# Designing a minibinder against a DUF3263 domain-containing protein

The target is a DUF3263 domain-containing protein from Alphaproteobacteria.

Target sequence: MAPPRPLTEDDAVNIWIARWIRVRPTELVRRYGCDPRRLYEIWEEVRFPGSRATALRIFQDRYPGLDTRIDPGPHRRVSTAPHPAQMSLFSDT

Starting binder: SLRNLSFQDRRILDIFLDQLRELERRGYSRREIRRYLRSFYDFVRIFISNPDVAEFIRRIIRRYQ

Folding the sequences together gives this model.
């Protein structure tokens, strides 16, 4: 088993695309051999801040028309006490 | 068979079919459709767990040659 390698900008681009096509974070952890925090650092744009724009351009080129069916924006932390209307809109159970 | 797919495999298959429908709706040539679908498959194949899903996708792509 090879030691894990640092993520690259190309990895970050692919991690954005995988997020938009709804690959699970646990599968990405498995495939990249990284702590889940490294994924969220990318999605929060703490690391590789240009990678989202690059990924969106590539996504639009690879998958014409599907960009209207994804949420390509940065990951936004929800407050610990979210507005009740937002809770009803984002029920996932 | 394609029944009882994992959530991940179902999601990949659904997006693949959505892409195919969109490409056909836009009137892309068969060669262009093949190129786009192959690019999708090359990206997602490592995330597919059920080999029947992978084979189904490859069979569809093959029809556009």
């Amino acid at each position: 088993m090879a030691p894990p390698r640092p993520l690259t900008e190309d990895d970050a681009v692919n991690i954005w695309i995988a997020r938009w096509i709804r690959v699970r974070p646990t599968e990405l952890v498995r495939r990249y051999g990284c702590d889940p925090r490294r994924l969220y650092e990318i999605w929060e744009e703490v690391r590789f801040p240009g990678s989202r724009a690059t990924a969106l351009r590539i996504f639009q080129d690879r998958y014409p028309g599907l960009d209207t069916r994804i949420d390509p924006g940065p990951h936004r932390r929800v407050s610990t006490a979210p507005h009740p209307a937002q809770m009803s809109l984002f029920s996932d159970t | 068979s394609l029944r009882n797919l994992s959530f991940q495999d179902r999601r990949i298959l659904d997006i693949f079919l959505d892409q195919l429908r969109e490409l056909e709706r836009r009137g892309y040539s068969r060669r262009e459709i093949r190129r786009y679908l192959r690019s999708f498959y090359d990206f997602v194949r490592i995330f597919i767990s059920n080999p029947d899903v992978a084979e189904f996708i490859r069979r569809i792509i093959r029809r556009y040659q």

Nothing here is measured in a lab: every structure and every outcome is a computed prediction.

## The face of helix 2

Q: Does F43→L, in the binder's second helix, make a better or a worse binder?

A: A worse one, the prediction says. F43 lies against target N14, I17, A18 and I21. Leucine keeps N14 and I17 and reaches Y63, but loses A18 and I21. Binder Q8 also loses its hydrogen bond to the backbone of target R24. The broad ring probably covers this largely nonpolar patch better. The starting design remains the parent, the best design so far, on which each variant is built.

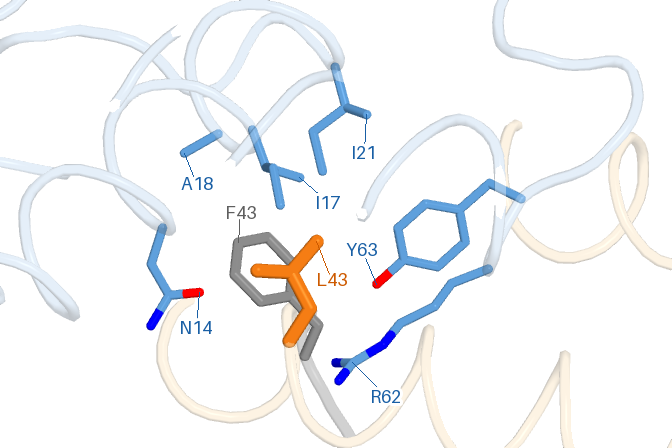
F43→L beside target N14, I17, A18, I21 and Y63, with the old side chain gray, the new one orange and target residues blue. Dashes in these pictures mark polar contacts in a single prediction; some don't hold up in repeat predictions, and the text doesn't count them.

Q: What is the binding outcome of R11→Q/Y36→R, one mutation in each helix?

A: Predicted binding is about unchanged, and the parent stays. Q11 still touches target R22, giving up a hydrogen bond to its backbone but also removing a positive charge from beside it. R36 keeps target P64 and trades tyrosine's packing on R62 for hydrogen bonds to the backbone of D61 and R62. Gains and losses may cancel.

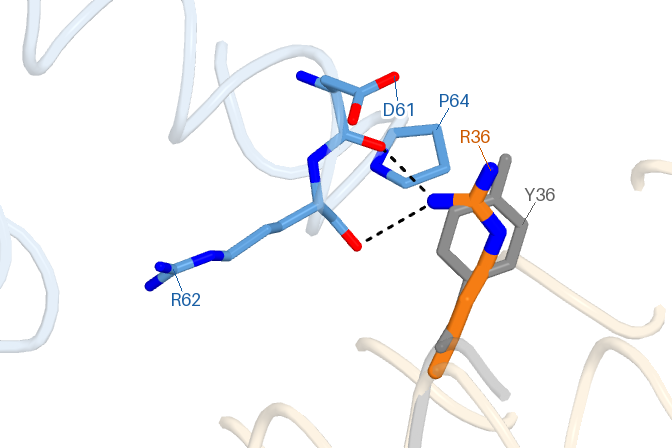
Y36→R beside target D61, R62 and P64.

Q: Would Y36→E/F43→W, both in helix 2, make binding worse or better?

A: Far worse, as modelled. In the parent, Y36 rests on target R62 and P64, and F43 on the patch around I17. The variant cannot be placed reliably, so its contacts are unknown. Tryptophan may be too bulky, or glutamate a poor substitute for a ring, but the effects cannot be separated.

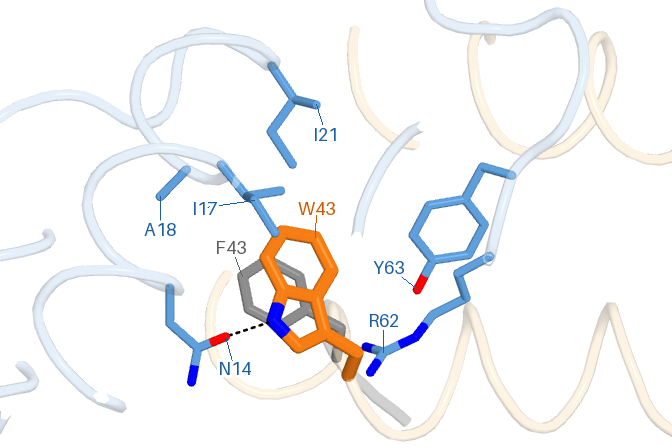
F43→W among target N14, I17, A18 and I21.

Q: Does binding rise after Y36→D/F40→W, a turn apart on helix 2?

A: No, it is predicted to fall steeply. The mutations replace the rings that meet target R62 and P64 (Y36) and target Y63 (F40), and no trustworthy arrangement emerges. Aspartate is short and tends to destabilise helices, while tryptophan needs extra room. Either could be responsible.

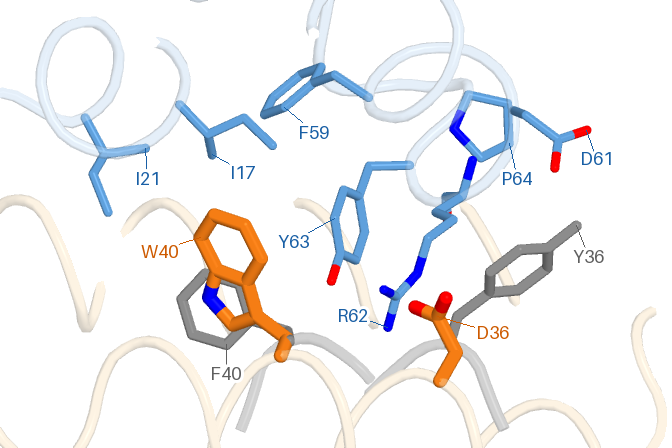
Y36→D/F40→W near target I21, D61, R62, Y63 and P64.

## Both helices and the connecting loop

Q: Is the binder better or worse with Q19→I/F47→K, in helices 1 and 2?

A: It is predicted to be much worse. The parent's Q19 touches target Y63 and L66, while F47 lies against target V23, E27, L28 and R31. The variant has no dependable placement. Lysine would bring a positive charge to nonpolar side chains and an arginine, a plausible penalty, though it is not tested alone.

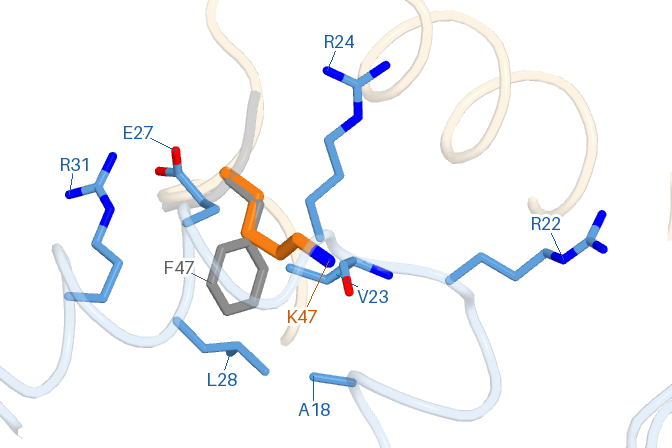
F47→K, with the variant laid onto the parent's pose, near target V23, E27, L28 and R31.

Q: How does binding respond to Q19→V/Y28→E, in helix 1 and the loop?

A: Computed binding is severely impaired. Nothing reliable shows what becomes of Q19's contacts with target Y63 and L66, or Y28's with target P64. Valine is a poor helix former, and glutamate lacks a ring to lay against proline, so both may contribute.

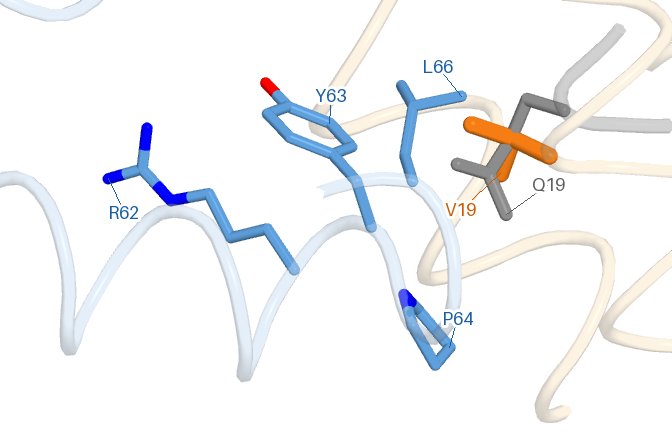
Q19→V beside target Y63, P64 and L66.

Q: Would F47→W, in helix 2, leave the binder worse or better?

A: Neither, by prediction, so the parent is kept. Tryptophan holds on to target V23 and L28 and gains A18, while losing E27 and R31. This site seems to accept a larger aromatic side chain that preserves its nonpolar contacts.

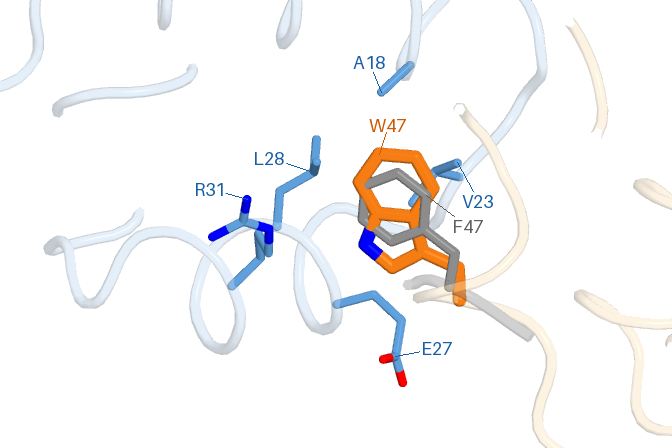
F47→W among target A18, V23, E27, L28 and R31.

Q: Does F43→R, a turn earlier in that helix, raise binding?

A: No, predicted binding falls. Arginine hydrogen-bonds to target N14 and touches I17 and Y63, but leaves A18 and I21 and sits near the like charge of R62. Binder F40 and V44 gain contacts with target L66 and I21 respectively, while binder Q19 loses target Y63. Leucine and arginine both give up A18 and I21, suggesting that phenylalanine's coverage of them matters.

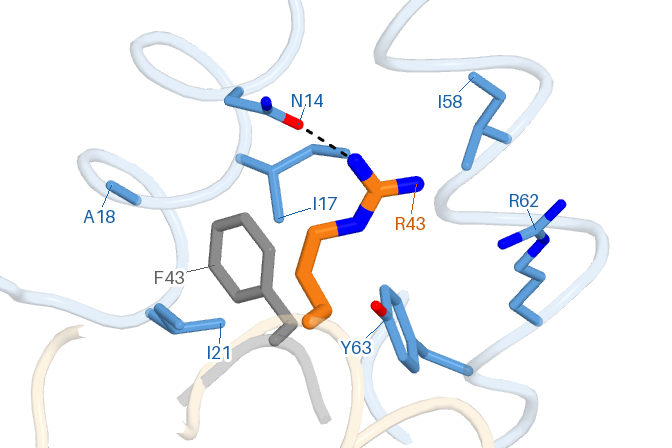
F43→R near target N14, I17, A18, I21, R62 and Y63.

Q: Does R26→L/F47→I, one mutation per helix, give a better or a worse binder?

A: A far worse one in the prediction, with a placement too uncertain to interpret. In the parent, R26 touches target P64 and F47 covers the patch around target V23 and L28. Since tryptophan is tolerated at 47 while the lysine and isoleucine variants fare badly, a ring may be needed, but both of those variants carry a second mutation.

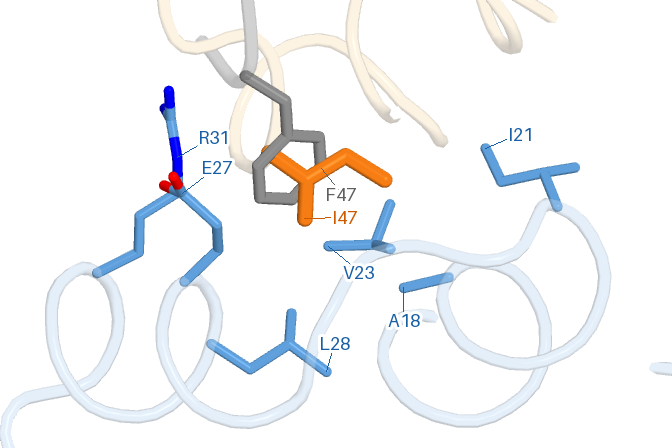
F47→I among target V23, E27, L28 and R31.

Q: What happens to binding with Y36→W/V44→L, both in helix 2?

A: Modelled binding is impaired, and the starting design is still the parent. Position 36 shifts from target R62 and P64 to Y63, while position 44 only grazes target I21 with either side chain. Binder Y28 loses target P64, and binder F47 loses target R31. The added bulk may nudge the binder out of place.

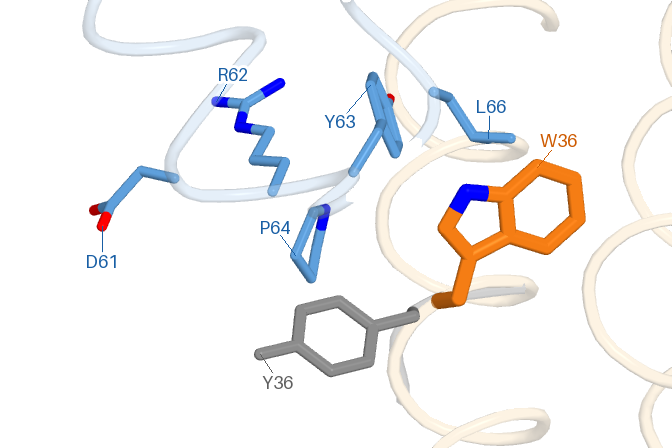
Y36→W beside target R62, Y63 and P64.

## The face of helix 1

Q: Would I12→F, in helix 1, make binding worse or better?

A: Far better, according to the prediction, and this variant becomes the parent. I12 has no consistent contact with the target, whereas phenylalanine reaches target V23. Binder I15 gains target L66, binder S39 gains target Y63, and binder R26 forms a salt bridge with target D67. Binder Q19 and Y28 lose target Y63 and P64 respectively. The longer nonpolar side chain probably fills a gap and helps seat the helix.

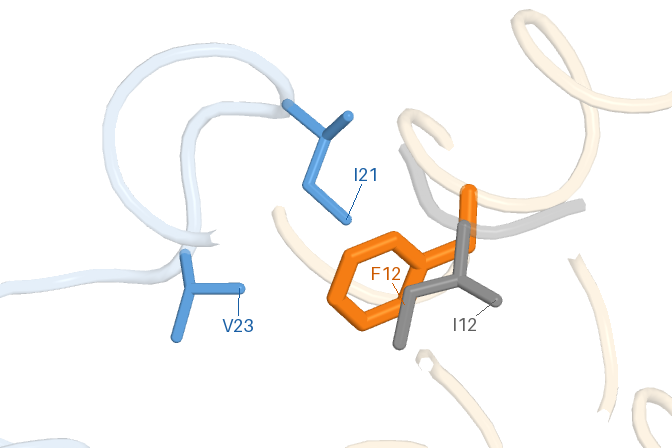
I12→F beside target I21 and V23.

Q: Does binding rise when F7→R/Q19→L is added to helix 1?

A: Yes, predicted binding rises, and both mutations are carried forward. F7 only brushes target R24 in the parent, and R7 makes no lasting contact. L19 gives up glutamine's hydrogen bond to the backbone of target P64, keeps L66 and adds Y63. The contacts just gained by binder I15, R26 and S39 disappear, while binder Q8 and R26 now lean on target R24 and P64 respectively.

Leucine at a nonpolar patch is a plausible cause, though it is not isolated. It suits a helix better than isoleucine or valine, whose variants also had different partner mutations and an earlier parent.

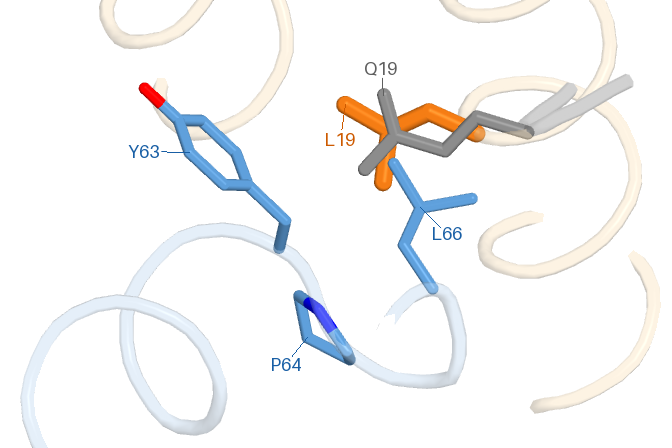
Q19→L beside target Y63, P64 and L66.

Q: Does I15→L, midway along helix 1, produce a better or a worse binder?

A: A better one, as computed, and it becomes the parent. Isoleucine touches only target I21, while leucine spans I21, L66 and R69. Binder F40 gains target L66, and binder R11 moves its hydrogen bonding from the backbone of target R22 to that of W20 and R69. Leucine and isoleucine are the same size, so the benefit probably comes from shape.

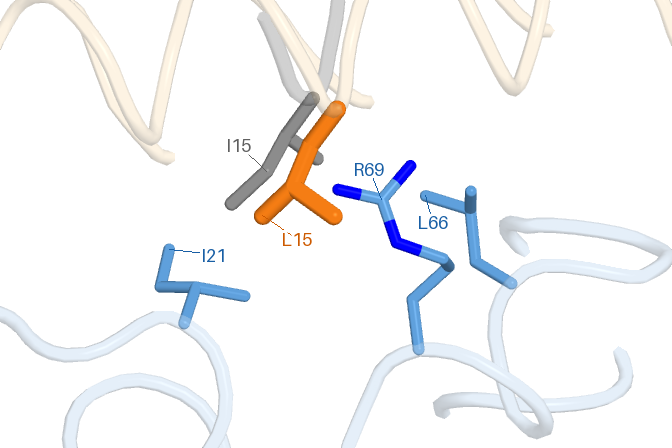
I15→L among target I21, L66 and R69.

Q: What is the effect on binding of R11→K, a turn earlier?

A: Predicted binding is essentially unchanged, and the parent keeps R11. Lysine still rests on target R22. It loses the hydrogen bonds to the backbone of target W20 and R69, but no longer holds a positive charge close to R22 and R69. As with glutamine here, reduced repulsion may offset the lost bonds.

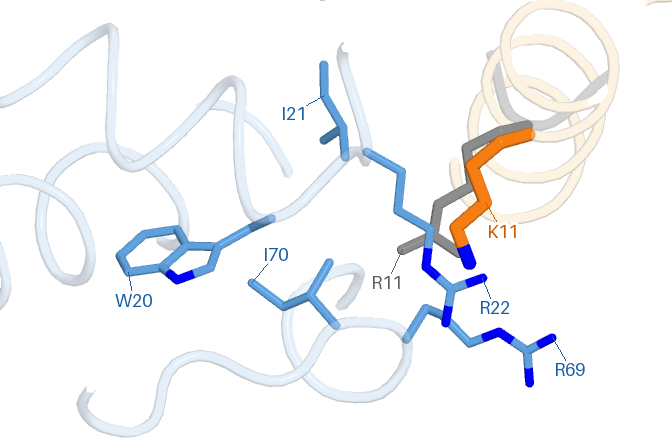
R11→K near target W20, R22 and R69.

## Around target R31 and P64

Q: Would I46→D, in helix 2, worsen binding or improve it?

A: Neither, as modelled, and the parent stays. Isoleucine lies against target R31, whereas aspartate forms no persistent contact, despite its opposite charge. That packing apparently contributes little, and placing an acid near an arginine does not guarantee a salt bridge.

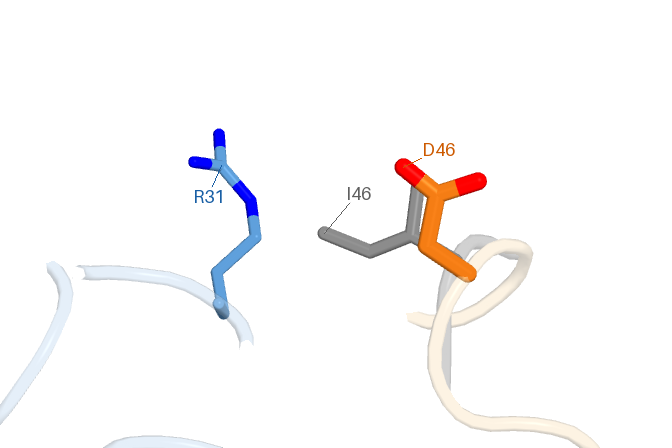
I46→D beside target R31.

Q: Does binding rise after L23→K, late in helix 1?

A: No, it is predicted to fall, so L23 is kept. Lysine touches target P64 as leucine does and adds a hydrogen bond to its backbone, while binder R11 gains one to the backbone of target I21. However, binder R26 loses target P64 and binder F40 loses target L66. The lost packing may outweigh the new bonds, though the contacts do not settle this.

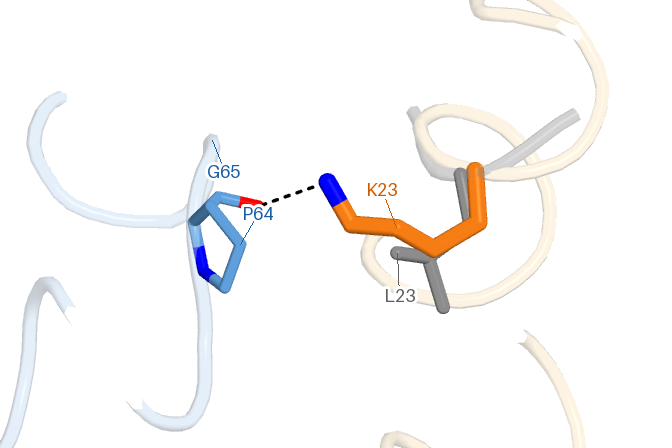
L23→K beside target P64 and G65.

## The whole interface

The best design carries F7→R/I12→F/I15→L/Q19→L. It is predicted to bind far better than the start, with a confidently modelled interface.

Final binder: SLRNLSRQDRRFLDLFLDLLRELERRGYSRREIRRYLRSFYDFVRIFISNPDVAEFIRRIIRRYQ

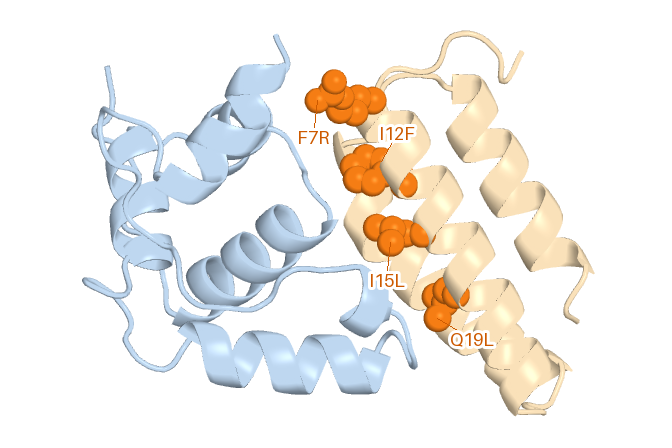
The final complex, with the target pale blue, the binder pale orange and side chains that differ from the start as orange spheres.

The predictions favor a closely fitted nonpolar face across both helices. On helix 1, that means phenylalanine at 12 against target I21 and V23, leucine at 15 against I21, L66 and R69, leucine at 23 against P64, and probably leucine at 19 against Y63 and L66. On helix 2, they favor phenylalanine at 43 over target N14, I17, A18 and I21, and phenylalanine or tryptophan at 47 against V23 and L28.

Binder Y36 and F40 add packing along target R62 to L66, although a variant with arginine at 36 holds level. Binder Q8's hydrogen bond to the backbone of target R24 and binder D18's salt bridge with target R69 are present but untested, while positions 11 and 46 tolerate the changes tried.

The predictions argue against replacing F43 or putting lysine at 23. Less certainly, because the mutations come in pairs, they disfavor acids at 28 or 36, tryptophan at 36 or 40, isoleucine or valine at 19, and losing the ring at 47.